Interviewer: The starting design is a 63-residue minibinder against a YbaK/aminoacyl-tRNA synthetase-associated domain-containing protein from a Patescibacteria bacterium.

Target: MSKQHRDTILHMVRERNLPHKHDVHEPVRTSQEASDLRGVSMSSGAKAIVVRGKKSKESWLVVIPADRKVDMKTIQQVVGEKLSFHPDVENEFDCEPGSVPPFGSVLGLQTYADNNLEDTLNFNIGLRTDSLQISKTDYLSLETPILGNFSINL

Starting binder: MTDKELREFAAEFLDDLKEFKGNKEKFYQYALQNFQLQYPYVPEESYRDRMREILFELIKELQ

Predicted complex (target, then binder):
């Protein structure tokens, strides 16, 4: 199994000497398991969701707080076409399910990031066994996503 | 989560069924994974078996 995404992301953070925390742990399956294991609130989790255009078959990355759901209507309006959740993220992007990192640049995708992301972010980096914590400010400096209101409260 | 809410969610995925070329189990796993991502506070065991039943019913109605 490729560890390339993890290693790329860690290199990006280390190259700039950014404050960060990298944890290696038992595989997590759900956002609840991740928050419990990390000892942080679910709202500090950044979940990354790959969406795909029904016509174009192009893909985009949407990053929102883990305790919210994607505002698919708003993303569709910004992208300009009807979207679906990508049907085969694991094979196409070499990510374990639920471990997609919030870095579309690493996946070859444009990233749309939610304005409601908290000041400190926690997320998986391509593998269910590896978590990274960085500030929102540093995340935005690394990824430079398109910002907007892309989530709905649960 | 009610049966009605699960059925409405499952129905949103039916357009994507063709991407799975008749593999109902893969289609179910795709819908399940996306439900878990969108509703993180709902325990999986409370809906997974019922969602499977609903999805297979909806697929059968299309045939």
């Amino acid at each position: 199994m490729s560890k390339q995404h993890r290693d790329t992301i860690l290199h990006m953070v280390r190259e700039r000497n950014l404050p960060h925390k990298h944890d290696v742990h038992e595989p997590v399956r759900t956002s609840q398991e991740a928050s419990d294991l990390r000892g942080v609130s679910m709202s500090s989790g950044a979940k990354a969701i790959v969406v795909r255009g029904k016509k174009s078959k192009e893909s985009w990355l949407v990053v929102i707080p883990a305790d919210r759901k994607v505002d698919m209507k708003t993303i569709q309006q910004v992208v300009g076409e009807k979207l679906s959740f990508h049907p085969d993220v694991e094979n196409e992007f070499d990510c374990e399910p639920g471990s997609v990192p919030p870095f579309g640049s690493v996946l070859g995708l444009q990233t749309y990031a939610d304005n409601n992301l908290e000041d400190t972010l926690n997320f998986n980096i391509g593998l269910r066994t590896d978590s990274l914590q960085i500030s929102k400010t540093d995340y935005l400096s690394l990824e430079t996503p398109i910002l907007g209101n892309f989530s709905i409260n649960l | 989560m009610t049966d009605k809410e699960l059925r409405e969610f499952a129905a949103e995925f039916l357009d994507d069924l063709k991407e799975f070329k008749g593999n109902k189990e893969k289609f179910y796993q795709y819908a399940l994974q996306n439900f878990q991502l969108q509703y993180p506070y709902v325990p999986e065991e409370s809906y997974r078996d019922r969602m499977r039943e609903i999805l297979f019913e909806l697929i059968k109605e299309l045939q």

How does it sit?

Designer: All structures here are predicted, and the binding verdicts are computed from them, not measured. In the binder's first helix, Phe13 and Phe20 rest on target Phe85 and Pro87, while Asp15 and Glu19 form salt bridges. The second helix gathers Tyr30, Asn34 and Gln38 around the same Phe85. The following loop meets target Met42, Asp67, Lys69 and Leu154, and the third helix reaches target Arg29.

Interviewer: The first step is Asn34Tyr, where the binder's asparagine lies against target Phe85. What happens?

Designer: It ranks higher and becomes the template, the design that further mutations build on. Tyrosine keeps that contact and hydrogen-bonds to the backbone of target His86, probably helped by its longer reach.

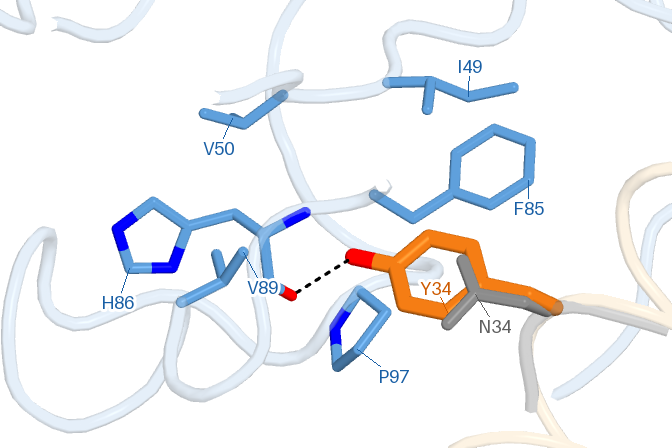
Asn34Tyr, with the old side chain gray, the new one orange and target residues, including Phe85 and His86, blue. Throughout, dashed lines are the polar contacts of just the one model drawn; the text goes by what most predictions agree on, which may be fewer bonds.

Interviewer: In the binder's loop, Tyr41 touches target Met42 and Asp67. What about Tyr41Leu?

Designer: It is predicted to be neutral, so tyrosine stays. Leucine holds only Met42, suggesting that this position's contact with Asp67 is dispensable.

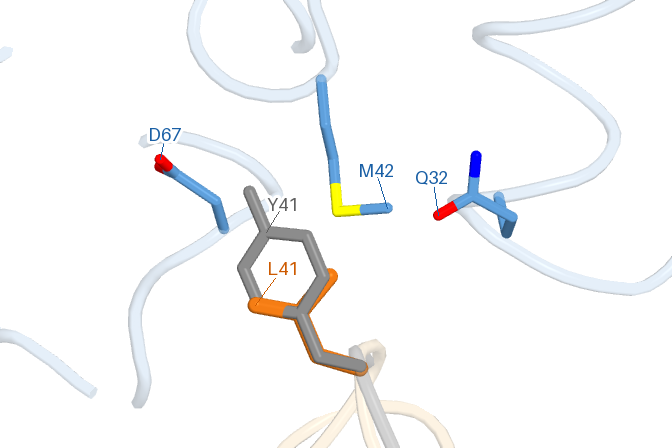
Tyr41Leu beside target Gln32, Met42 and Asp67.

Interviewer: And Tyr41Phe, which removes the hydroxyl from that same ring?

Designer: The ranking is about level, and the template stands. Phenylalanine touches target Met42 and Asp67, though binder Pro40 loses Asp67. The hydroxyl seems to add little.

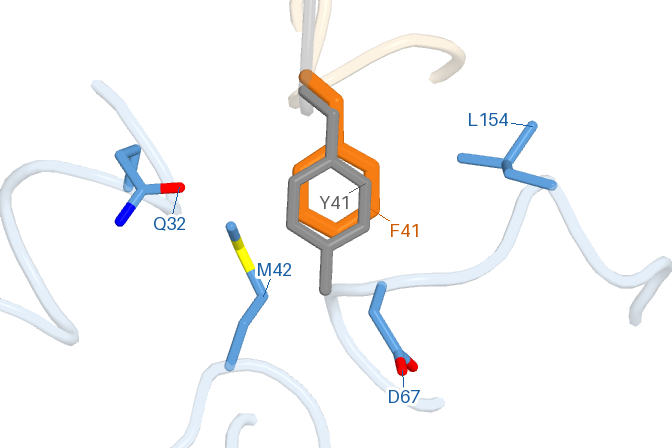
Tyr41Phe with target Gln32, Met42, Asp67 and Leu154.

Interviewer: Gln33, in the binder's second helix, only grazes target Pro97. How does Gln33Phe fare?

Designer: It is predicted to be beneficial and joins the template. The ring lies against target Pro97 and Gly98, and binder Leu37 gains packing with target Lys47 and Ile49. Proline and glycine plausibly offer a good surface for a flat aromatic face.

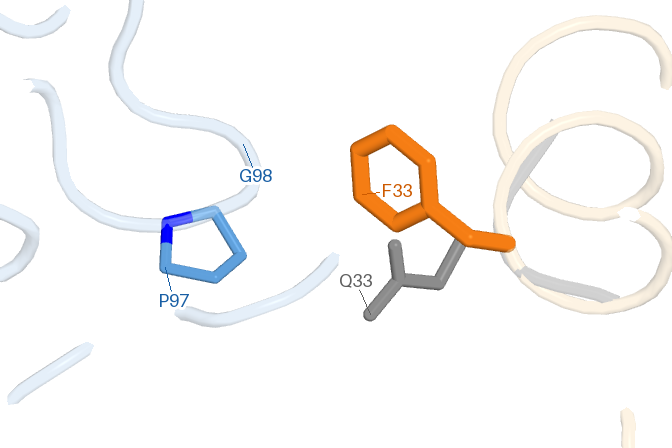
Gln33Phe beside target Pro97 and Gly98.

Interviewer: Glu44Lys reverses a charge in the third helix, where glutamate forms a salt bridge with target Arg29. Does it matter?

Designer: The prediction is neutral, and Glu44 remains. Lysine finds no stable partner on the target, so the bridge appears to contribute little, as is common when water competes for the charges.

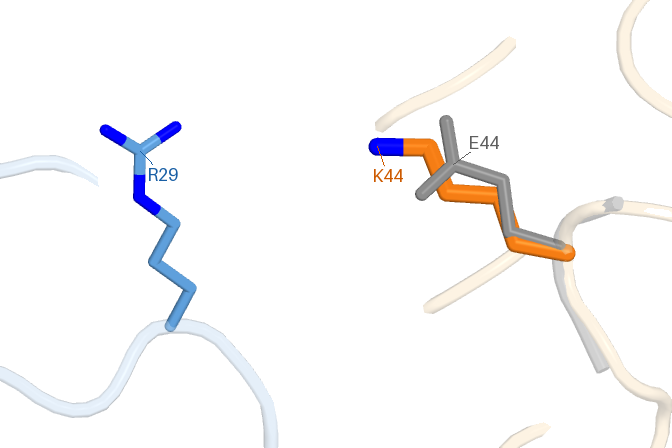
Glu44Lys with target Arg29.

Interviewer: Binder Leu37, in the second helix, touches target Lys47 and Ile49, and its backbone hydrogen-bonds to that lysine. What does Leu37Arg do?

Designer: This design ranks higher and is the new template. Arginine gives up Ile49, preserves the Lys47 interactions and hydrogen-bonds to the backbone of target Ala48. Its long stem can pack while its tip donates to a carbonyl, which may explain the gain.

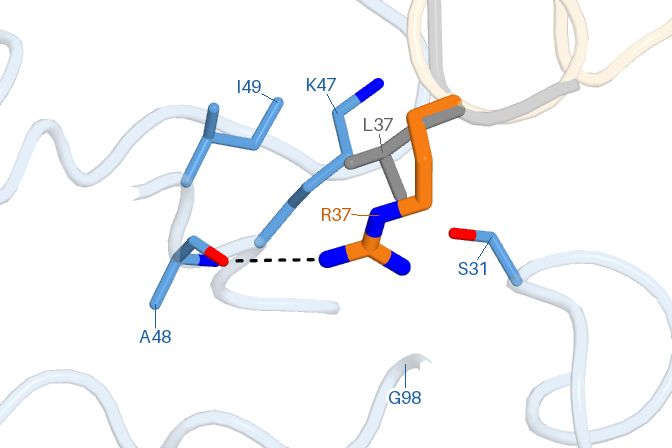
Leu37Arg among target Lys47, Ala48 and Ile49.

Interviewer: Arg37Trp then puts a large ring where arginine meets target Lys47 and Ala48. The result?

Designer: It ranks lower, so arginine stays. Tryptophan keeps the backbone bond to target Lys47 and spreads over Lys47, Ala48, Ile49, Ile64 and Val70, but the Ala48 hydrogen bond goes. Binder Tyr34 gains target Ile49 while losing its packing against His86, and binder Gln38 stops packing against target Val70. The added bulk apparently cannot repay the lost bond and disturbed neighbors.

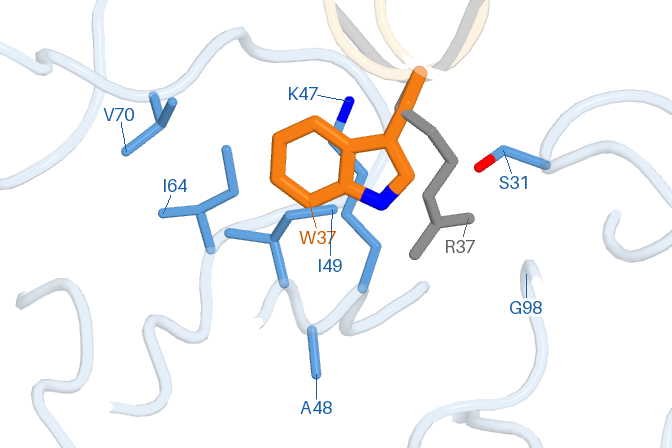
Arg37Trp with target Lys47, Ala48, Ile49, Ile64 and Val70.

Interviewer: On the same helix, Tyr30 rests on target Phe85 and Pro87 and hydrogen-bonds to the Phe85 backbone. What of Tyr30Trp?

Designer: There is little predicted change, and it is not adopted. Tryptophan keeps the packing and bonds to the backbone of target His86 instead, while binder Tyr34 loses its hold on that residue. Gain and loss may cancel.

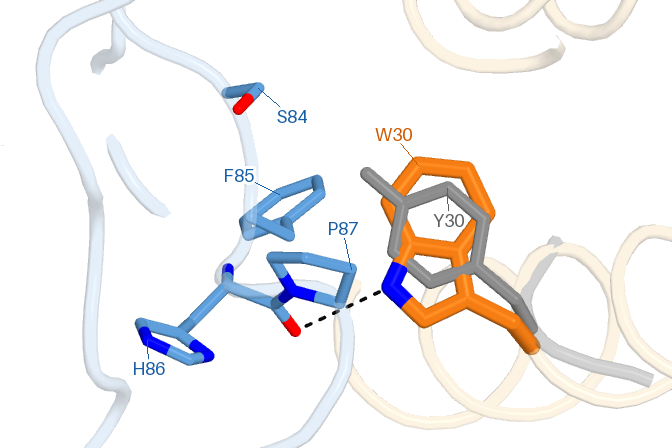
Tyr30Trp beside target Phe85, His86 and Pro87.

Interviewer: Tyr41Leu comes up again, with the tyrosine still against target Met42 and Asp67. How does it do on the current template?

Designer: Again it is predicted to be neutral and is left out. Leucine touches only Met42, so the tolerance seems to survive the changes in the second helix.

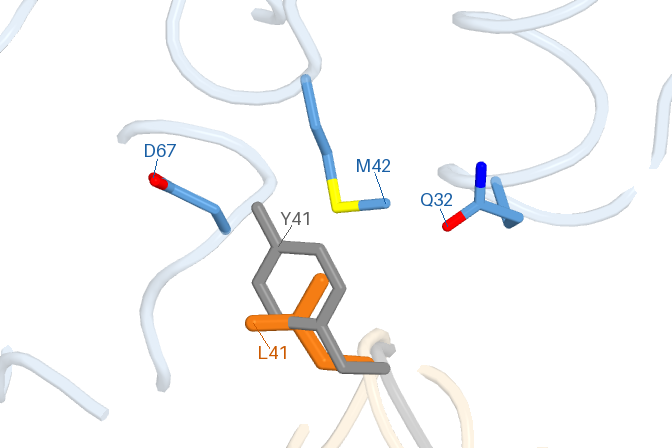
Tyr41Leu near target Gln32, Met42 and Asp67.

Interviewer: Arg37Lys keeps a positive charge where arginine engages target Lys47 and the Ala48 backbone. How does it compare?

Designer: It is predicted to be deleterious, and Arg37 remains. Lysine retains the contacts with target Lys47 but misses the Ala48 hydrogen bond. Leucine and tryptophan lack it too, which points to arginine's hydrogen-bonding geometry more than charge or size.

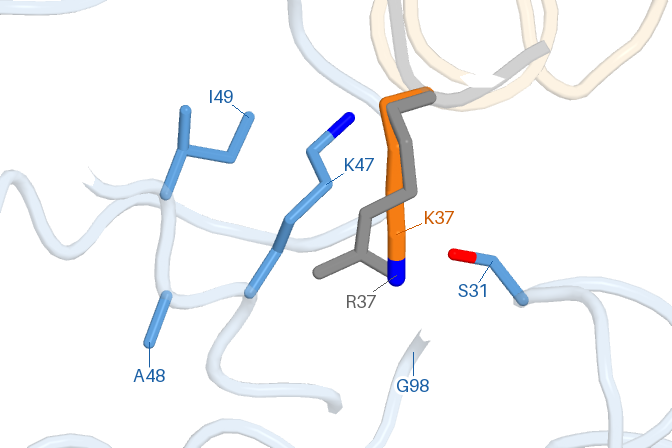
Arg37Lys among target Lys47, Ala48 and Ile49.

Interviewer: In the binder's first helix, Asp16 only brushes target Lys54 and Ser84. What follows from Asp16Tyr?

Designer: The design ranks far lower and is set aside. Tyrosine hydrogen-bonds to target Ser84 and presses against it and Pro87. However, binder Asp15 loses its bridge to target Lys54, and binder Tyr30 leaves target Phe85 for a bond to the Val89 backbone. Making room for the ring probably shifts the binder off more useful contacts.

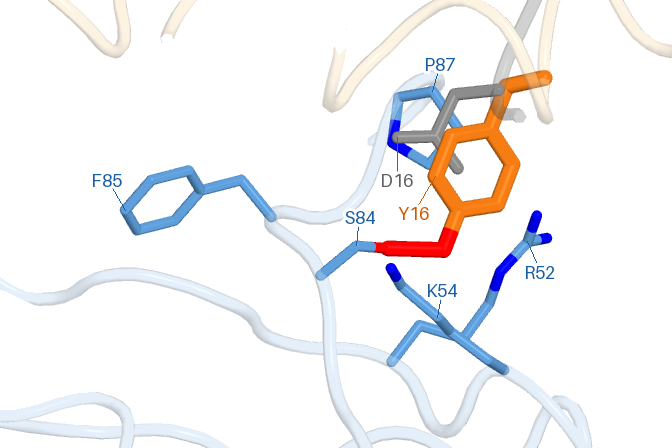
Asp16Tyr, with the old binder laid onto the new pose, near target Lys54, Ser84, Phe85 and Pro87.

Interviewer: Ala31, in the binder's second helix, has no consistent contact with the target. And Ala31Val?

Designer: That is predicted to be beneficial, and the template takes it. Valine makes no lasting target contact either, but binder Asp16 gains a hydrogen bond to target Ser84. Valine might adjust the packing between the binder's helices, though the contacts do not establish a cause.

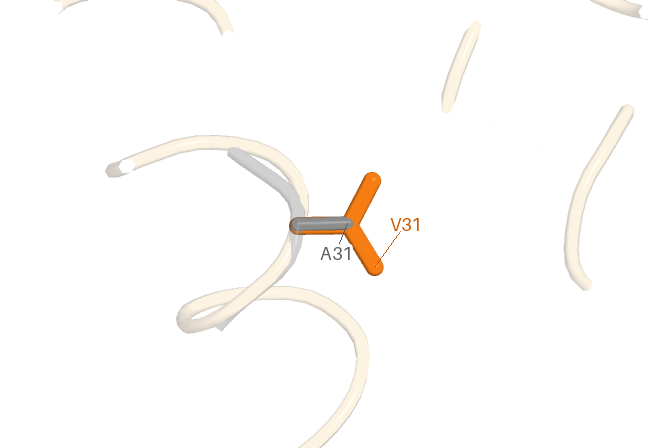
Ala31Val, with no target residue close enough to be drawn.

Interviewer: Glu19, in the binder's first helix, forms salt bridges with target Arg52 and Lys57 and leans on Pro87. How does Glu19Leu rank?

Designer: About the same, so glutamate stays. Leucine loses the bridges but still covers target Pro87. Nonpolar packing there seems able to stand in for charge pairing.

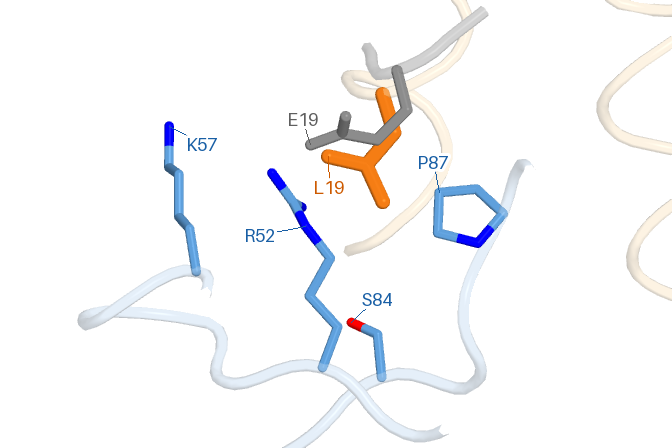
Glu19Leu with target Arg52, Lys57 and Pro87.

Interviewer: What if that glutamate, with the same partners, becomes a small amide through Glu19Asn?

Designer: The prediction is strongly deleterious, and the template is unchanged. Asparagine holds nothing steadily. Binder Phe9 picks up target Phe85, and binder Asp16 reaches target Arg52 and Pro87. Meanwhile the binder loses Asp15's salt bridge, Phe20's packing and Tyr30's hydrogen bond. Unlike leucine, asparagine may be too polar, as well as short, to hold Pro87, letting the helix slip.

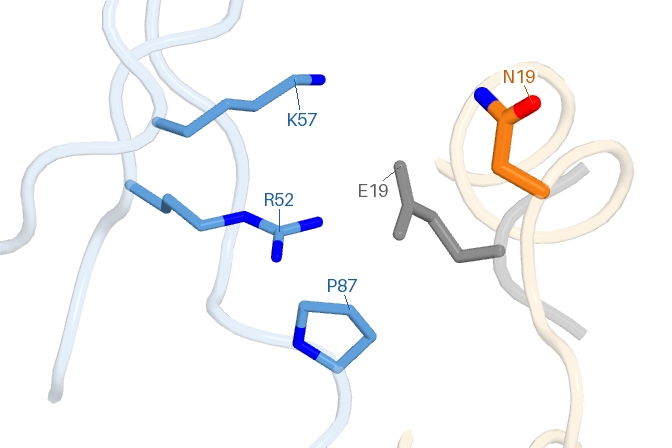
Glu19Asn with target Arg52, Lys57 and Pro87.

Interviewer: Binder Phe33 lies over target Pro97 and Gly98. What does Phe33Glu bring?

Designer: It ranks lower, so the ring stays. Glutamate scarcely reaches Pro97, and binder Arg37 and Pro40 lose their packing against target Lys47 and Asp67, respectively. Like the original glutamine, it is flexible and polar, probably a poor match for this patch.

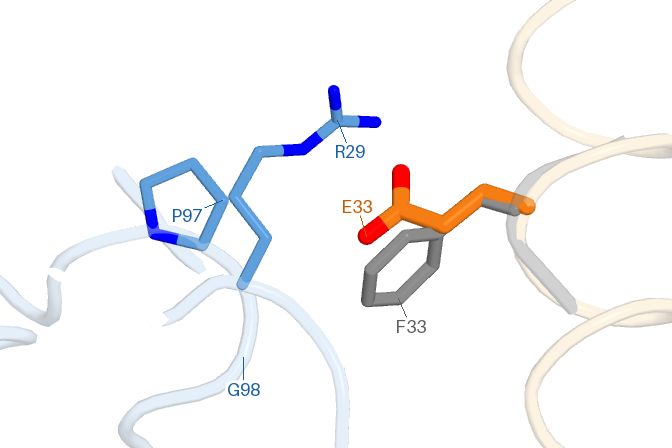
Phe33Glu near target Arg29, Pro97 and Gly98.

Interviewer: In the binder's loop, Tyr39 hydrogen-bonds to target Lys69 and lies against it and Leu154. How about Tyr39Ile?

Designer: It falls far below the template and is dropped. Isoleucine only skims those residues and cannot make the side-chain hydrogen bond. Tyrosine's reach, ring and hydroxyl could all matter, and this mutation does not separate them.

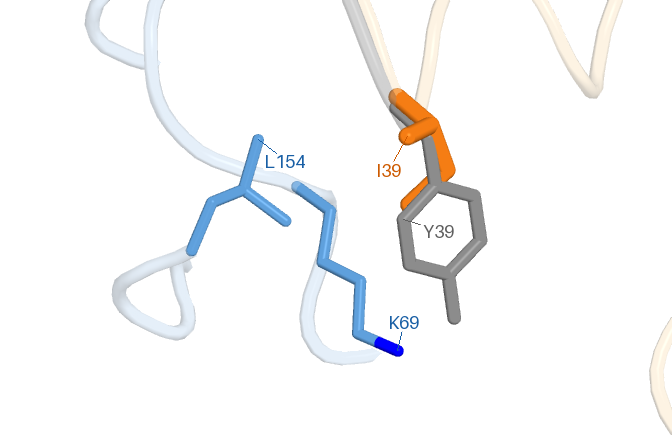
Tyr39Ile beside target Lys69 and Leu154.

Interviewer: Phe33Val swaps the ring on target Pro97 and Gly98 for another hydrophobic group. What is predicted?

Designer: A strongly deleterious effect, so Phe33 is retained. The complex cannot be modelled reliably, leaving no contacts to interpret. Hydrophobicity alone may be insufficient without the ring's broad face.

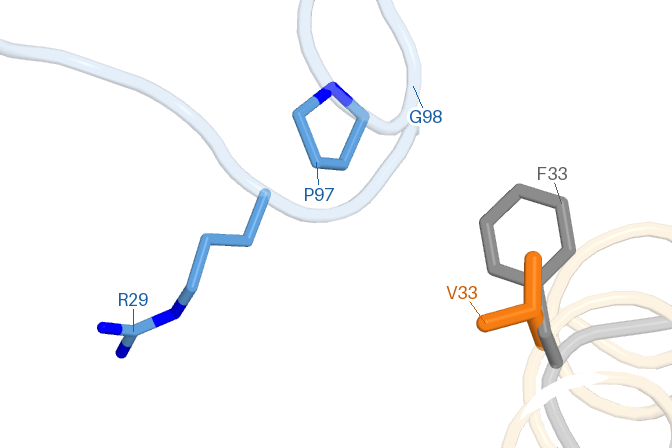
Phe33Val with target Arg29, Pro97 and Gly98.

Interviewer: Which design comes out best overall?

Designer: The one carrying Ala31Val + Gln33Phe + Asn34Tyr + Leu37Arg. It ranks far higher than the start, and its interface is predicted with confidence.

Final binder: MTDKELREFAAEFLDDLKEFKGNKEKFYQYVLFYFQRQYPYVPEESYRDRMREILFELIKELQ

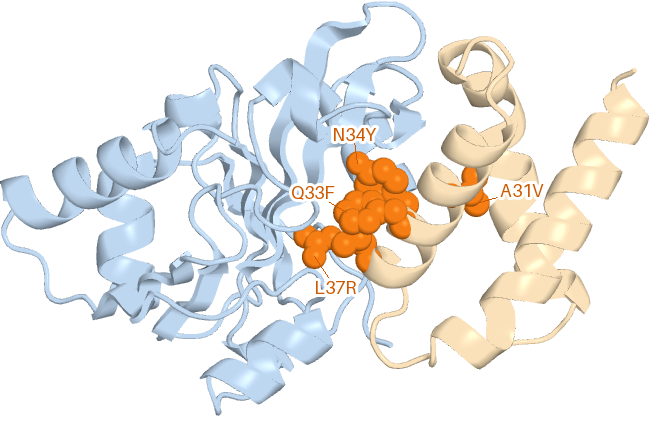
The whole final complex, with the target pale blue, the binder pale orange and side chains that differ from the start as orange spheres.

Interviewer: So what does this target want from a binder?

Designer: The predictions favor a second helix that combines aromatic packing with hydrogen bonds to the target's backbone. That means Phe33 over target Pro97 and Gly98, Tyr34 at target Phe85 and His86, and Arg37 reaching target Ala48, supported by binder Tyr30 and Gln38. Valine at binder position 31 appears to help indirectly. They also favor Tyr39 against target Lys69 and Leu154, and glutamate or leucine at binder position 19 to cover target Pro87. Binder positions 41 and 44 tolerate the replacements tried, and position 30 accepts tryptophan.

On the binder, the predictions argue against losing the rings at 33 and 39, exchanging Arg37 for lysine or tryptophan, and placing asparagine at 19 or tyrosine at 16. Extra contact from a bulky side chain seems to help only when the surrounding interactions survive.